# Designing a minibinder against a putative 2Fe-2S ferredoxin

The target was a putative 2Fe-2S ferredoxin from Sphingomonadales.

Target sequence: MPKVTYRPVNGDAITVDAFPDMTLMEIALCNDIPGIVGLCGGICSCATCHVYIDDAWVARLPQPTGEERDMVDGLDNARPTSRLGCQVTVTDALDGLVVEVAEEA

Starting binder: GKIGYILIIIQIARQIINQIKRQLEDDDDDESRFDFFTARTIERLLDRMADYLVRRYEENGDDDDEFVEVALPPVTNIFKKILRLLRRHLRR

Backbone model:
Amino acid sequence: MPKVTYRPVNGDAITVDAFPDMTLMEIALCNDIPGIVGLCGGICSCATCHVYIDDAWVARLPQPTGEERDMVDGLDNARPTSRLGCQVTVTDALDGLVVEVAEEA
Amino acid sequence: GKIGYILIIIQIARQIINQIKRQLEDDDDDESRFDFFTARTIERLLDRMADYLVRRYEENGDDDDEFVEVALPPVTNIFKKILRLLRRHLRR
């Protein structure tokens, strides 16, 4: 089971073991990660699962789709490392992934 | 066995969340729309959890106690969220 670390806006980093092939949003839901509300069902219609991918991991993720890029570009707090957590699937290859939870817009 | 027990819990949870999802599908208020997406997300992740557990059972049987200790908490947390959704919508 891959390990994922979430850094909330306020509080200590949280490392969890995840069922493989779940999204960051789904993993956060299973583990009550603060600040990830992200319940648009993965249809990319909201930004409540917004995270920043740690610089060490950005190049190892697939590029976002145009739909995801459009949603992120509409956010006031977007960064180059921004992803929607419902669009990032954590495989065993991403064991140790680190993300920062974004503030709600 | 223990993996079999977890799979039974997941199947019960899938039935409950599917019923909640169907009850919310036609409601237009913001709370019901949010809860519909919550229910759909939970339904999909329960399906993936079940698929993974079936594969582990077929490969290893029910003798993987270390895996069960790691896998059970997220299942329990999801079931608690389902119960909160159920309580919210039964009171209406």

All structures and binding effects described here were predicted by computer, and none was measured in a laboratory.

1. The first mutant carried Asp51Ser, in the binder's second helix, where the aspartate had no steady contact with the target. The modelled interaction was essentially unchanged. Serine made no contact either, so the lost charge probably mattered little. The starting design remained the current lead.

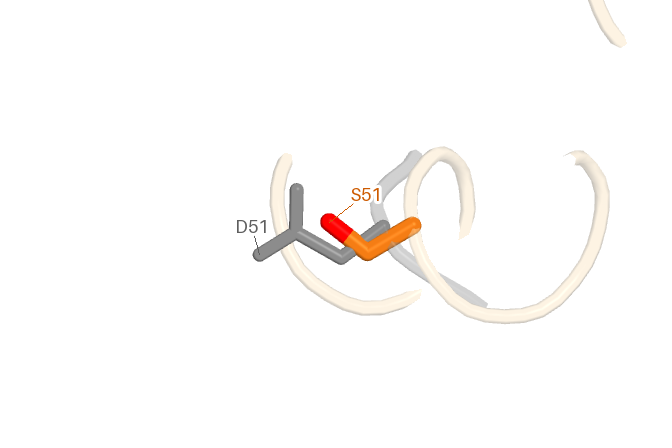
Asp51Ser, with the old side chain in gray and the new one in orange; target residues, blue in these close-ups, are too distant to appear here. In every panel, a dashed line is a polar contact in that particular model; the text follows the consensus of the predictions, so the two can differ.

2. Arg44Glu changed a helix 2 residue with no lasting target contact, while Ala71Phe enlarged a helix 3 residue that rested on the target's Phe19. The mutant underperformed in silico and was dropped. Glu44 placed a negative charge near the target's Glu26. Phe71 still met Phe19, but the binder's Leu53 no longer did. Repulsion, crowding or both could have been responsible.

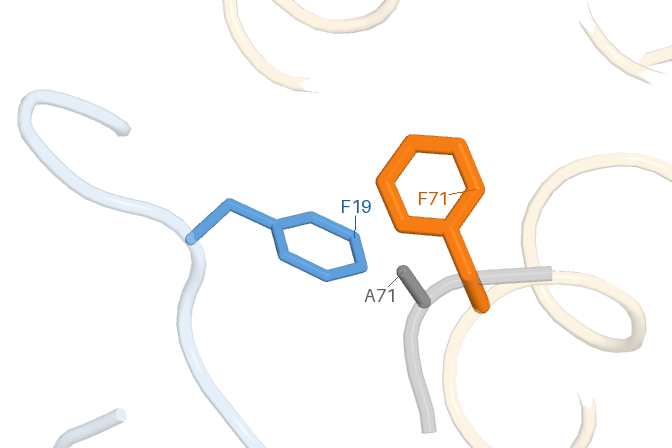
Ala71Phe beside the target's Phe19.

3. Arg44Gly was paired with Val75Pro, which replaced a helix 3 valine lying against the target's Phe19. Together they were predicted to destabilize the complex severely, and the lead was retained. The binder could not be placed with confidence, so no new contacts could be read. Flexible glycine and proline, which lacks a backbone NH, both tend to disrupt helices, and either may have done so here.

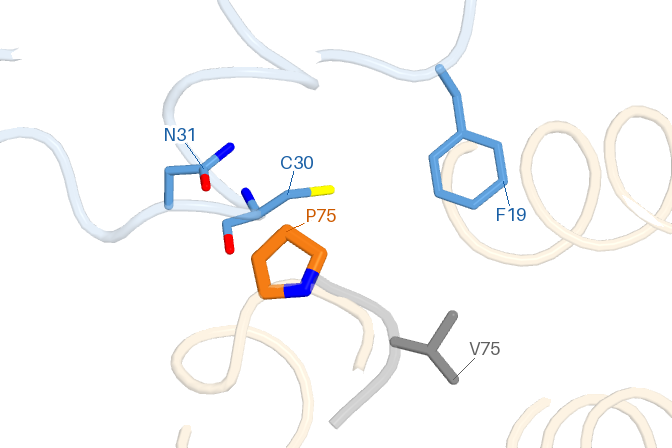
Val75Pro, with the mutant laid onto the earlier design's pose, near the target's Phe19, Cys30 and Asn31.

4. Ile8Ala shortened a helix 1 residue with no steady target contact, and Leu53Ile altered a helix 2 residue touching the target's Phe19. This mutant outperformed the starting design in silico and became the current lead. Ile53 still touched Phe19, and Ala8 made no contact, so the contacts did not explain the gain. Neither change could be credited alone.

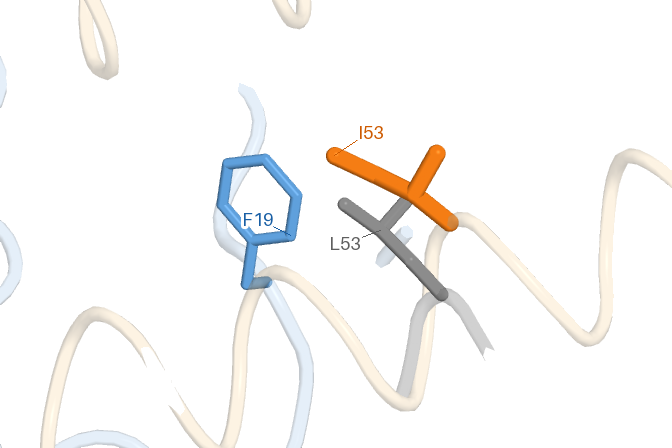
Leu53Ile next to the target's Phe19.

5. Val70Pro and Pro74Asn both fell in helix 3, where the valine had leaned on the target's Asp17 and the proline on its Phe19. The modelled interaction got weaker, and neither change was kept. Pro70 touched Met1 and Asp17 of the target, while Asn74 met Phe19 and hydrogen-bonded to the Asp17 backbone. Among other rearrangements, the binder's Met49 lost the target's Met22, and its Tyr52 lost Met1. Moving the proline may have reshaped the helix at a cost the new contacts could not repay.

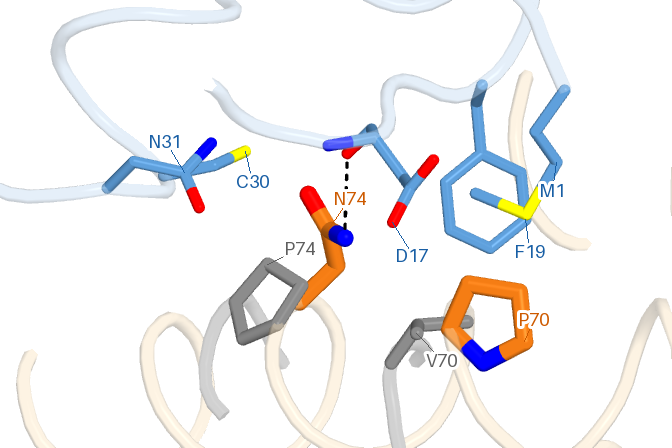
Val70Pro and Pro74Asn with the target's Met1, Asp17, Phe19, Cys30 and Asn31.

6. Ile53Trp and Phe67Trp replaced side chains that contacted the target's Phe19 and Met1, respectively. The mutant fell far below the current lead in silico and was discarded. Trp53 stayed on Phe19, but Trp67, in helix 3, only grazed Met1, and the binder's Met49 came off the target's Met22. One or both of the large rings were probably too bulky for this surface.

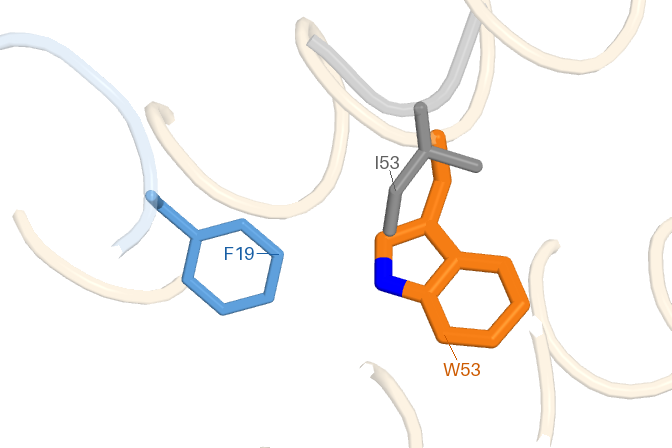
Ile53Trp against the target's Phe19.

7. Leu45Ile was a single change in helix 2, at a leucine that lay against the target's Met22 and Glu26. It was predicted to stabilize the complex, giving a new lead. Ile45 kept both contacts and also reached the target's Cys30. Nearby, the binder's Arg48 gained contact with Met22 but lost its salt bridge to Glu26. Isoleucine branches closer to the backbone than leucine does, and that shape probably suited this patch better without adding bulk.

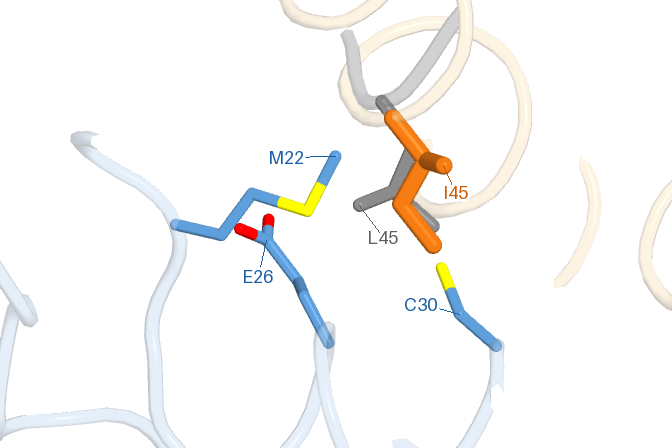
Leu45Ile among the target's Met22, Glu26 and Cys30.

8. Arg48Ser and Lys81Glu removed two positive charges from the binder. Arg48 had touched the target's Asp21 and Met22 and hydrogen-bonded to the Asp21 backbone. Lys81, in helix 3, had rested on the target's Leu29 and formed a salt bridge with Asp32. The pair was predicted to destabilize the complex and was set aside. Ser48 retained only Met22, while Glu81 kept Leu29 but faced Asp32 with a like charge. Both the shorter reach and the charge reversal plausibly hurt on this acidic surface.

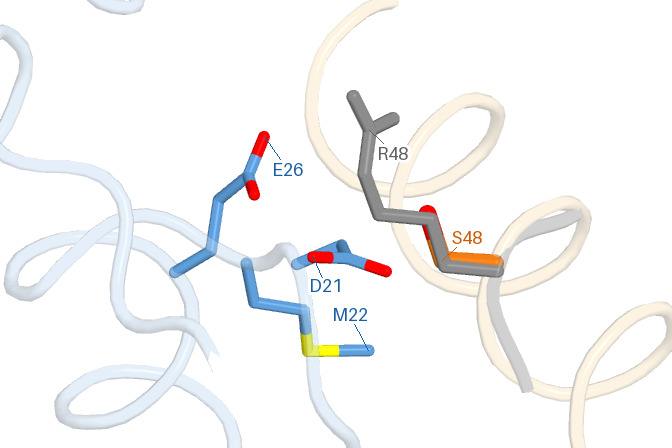
Arg48Ser near the target's Asp21, Met22 and Glu26.

9. Pro74Lys and Ile78Val changed helix 3 residues that contacted the target's Phe19 and Cys30, respectively. In silico the mutant roughly matched the current lead, which stayed in place. Lys74 kept Phe19 and hydrogen-bonded to the target's Asn31 and Asp17 backbone, and Val78 held on to Cys30. The binder's Ala71 lost Phe19 as its Phe67 gained it. The new hydrogen bonds may have done little more than replace bonds to water.

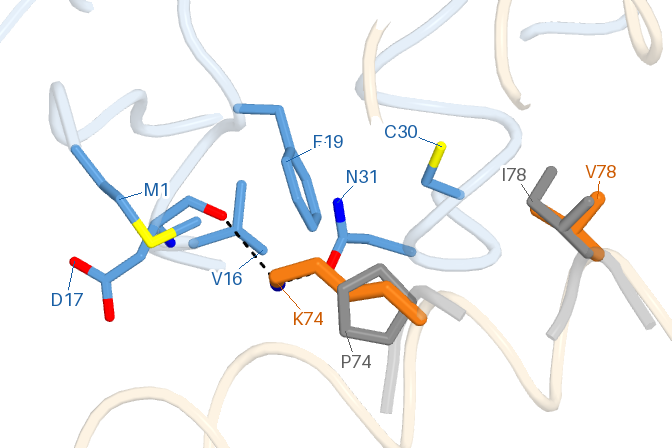
Pro74Lys and Ile78Val with the target's Met1, Val16, Asp17, Phe19, Cys30 and Asn31.

10. Arg48Lys altered the side chain that touched the target's Asp21 and Met22, and Arg91Asn changed a loop residue near the binder's C-terminus with no steady target contact. The modelled interaction got stronger, and this mutant took over as lead. Lys48 preserved the arginine's contacts, including the backbone hydrogen bond, and restored a salt bridge to the target's Glu26. Asn91 made no contact, while the binder's Phe34 lost Leu39 and its Ile45 lost Met22. The salt bridge was a plausible source of the gain, although the two changes were never separated.

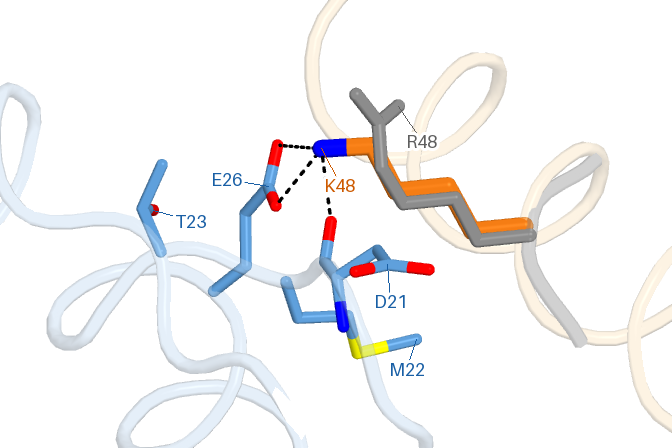
Arg48Lys with the target's Asp21, Met22, Thr23 and Glu26.

11. Pro74Tyr replaced the proline, which by then sat against the target's Phe19 and Cys30. Predicted stability stayed about level, so the proline was retained. Tyr74 kept both contacts and hydrogen-bonded to the target's Asn31 and Asp17 backbone, but the binder's Ile45 lost Leu29 and its Ala71 lost Phe19. As with lysine, the position seemed to accept a larger side chain without rewarding its hydrogen bonds.

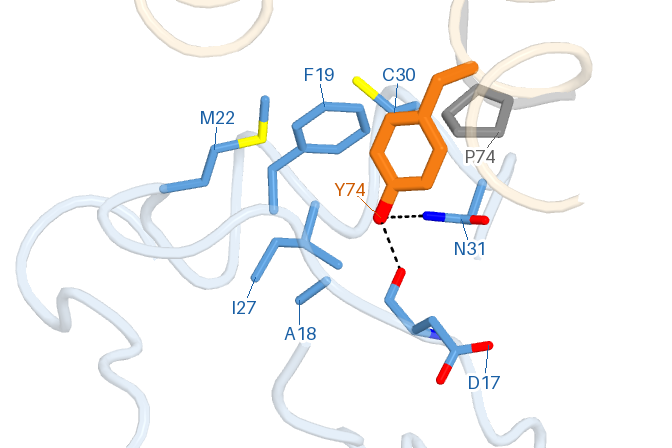
Pro74Tyr with the target's Asp17, Ala18, Phe19, Met22, Ile27, Cys30 and Asn31.

12. Arg55Leu changed a helix 2 residue that only brushed the target's Pro20 and Asp21. It made no appreciable difference in silico and was not adopted. Leu55 had no steady contact, and the binder's Phe34 regained the target's Leu39. The arginine had probably contributed little from the rim of the interface.

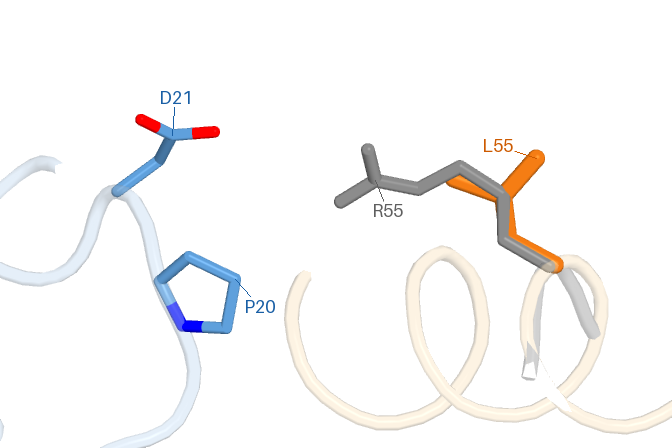
Arg55Leu near the target's Pro20 and Asp21.

13. Ile78Glu substituted an acid for the isoleucine resting on the target's Cys30. The modelled interaction became much weaker, and the lead stood. The binder shifted, leaving Glu78 against the target's Phe19 and Met22 and pulling its own Ile45 off Leu29 and Cys30. Since valine had been tolerated here alongside Lys74, the likely problem was placing a charge among nonpolar side chains.

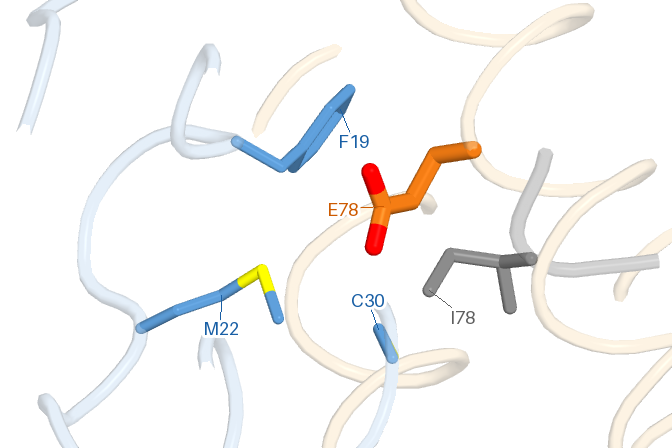
Ile78Glu, with the old binder laid onto the new pose, near the target's Phe19, Met22 and Cys30.

14. Asp47Asn neutralized a helix 2 residue with no persistent target contact. The mutant performed much like the current lead in silico and did not replace it. Asn47 also stayed clear of the target, suggesting that this charge, like that at position 51, mattered little.

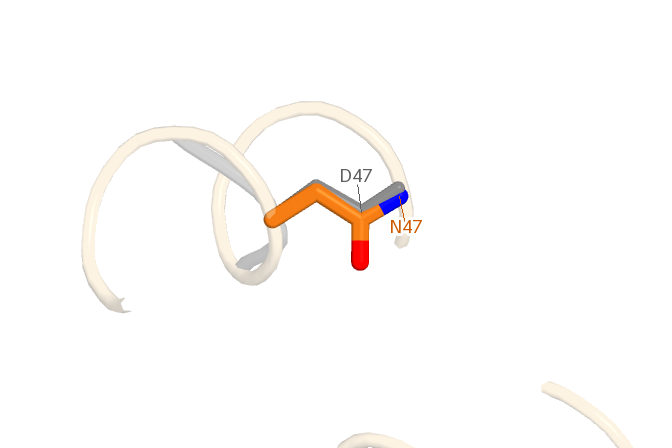
Asp47Asn, with no target residue close enough to be drawn.

15. Ile45Tyr introduced an aromatic ring where isoleucine had contacted the target's Glu26, Leu29 and Cys30. The change was predicted to destabilize the complex greatly and was rejected. Tyr45 touched Met22 and Cys30, giving up Glu26 and Leu29. Farther away, the binder's Phe37, Phe67 and Val70 lost the target's Cys40, Met1 and Asp17, respectively, despite some gains elsewhere. The ring was probably too large for a site that had accommodated leucine and isoleucine.

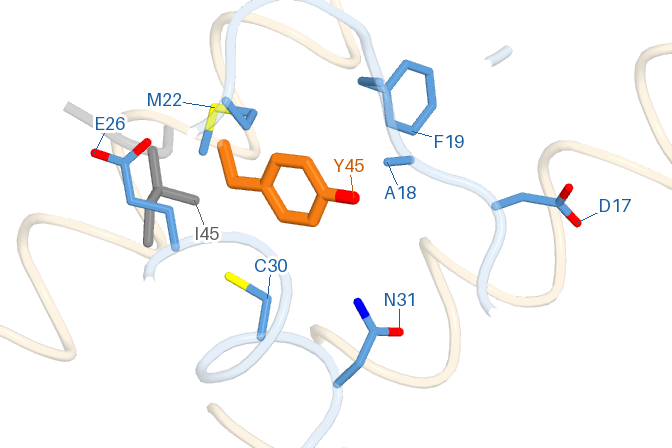
Ile45Tyr with the target's Asp17, Ala18, Phe19, Met22, Glu26, Cys30 and Asn31.

16. Ile45Leu restored the original residue at that same site, together with Met49Phe, which replaced a helix 2 methionine spanning the target's Phe19 and Met22. The mutant underperformed by a wide margin in silico and was not kept. The binder moved: Leu45 touched Met22 and Glu26, Phe49 met only Phe19, and Ile53 lost Phe19. Leucine had already been the poorer choice in mutant 7, and a rigid ring in place of flexible methionine may have added to the loss.

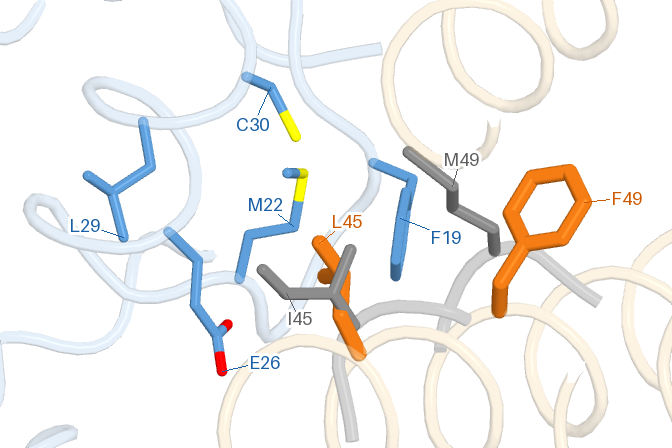
Ile45Leu and Met49Phe with the target's Phe19, Met22, Glu26, Leu29 and Cys30.

The best design overall was mutant 10, which carried Ile8Ala, Leu45Ile, Arg48Lys, Leu53Ile and Arg91Asn. It far outperformed the starting binder in silico, and its interface was predicted with confidence.

Final binder: GKIGYILAIIQIARQIINQIKRQLEDDDDDESRFDFFTARTIERILDKMADYIVRRYEENGDDDDEFVEVALPPVTNIFKKILRLLRRHLNR

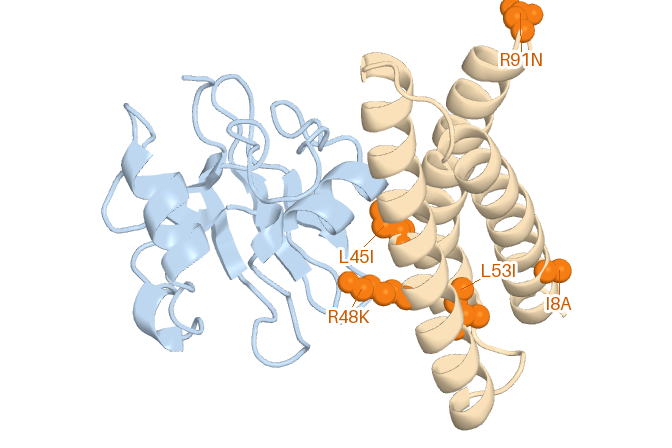
The final complex, with the target in pale blue, the binder in pale orange and the side chains that differ from the start as orange spheres.

The predictions favored a close, largely nonpolar fit from helices 2 and 3. The binder's Met49, Tyr52, Ile53, Ala71 and Pro74 surrounded the target's Phe19, with Phe67 and Val70 on Met1 and Phe37 on Cys40. Around the target's Cys30, the preference was for compact aliphatic side chains: isoleucine at binder position 45, and isoleucine or perhaps valine at 78. Long, positive side chains appeared to suit the acidic residues, with Lys48 paired to the target's Glu26 and Lys81 to Asp32. Binder positions 47, 51, 55 and 74 accepted substitutions without predicted benefit.

The predictions argued most directly against tyrosine at binder position 45 and glutamate at 78. Paired changes also suggested avoiding larger rings at 49, 53, 67 and 71, acids at 44 and 81, a short side chain at 48, and new glycines or prolines within the contacting helices.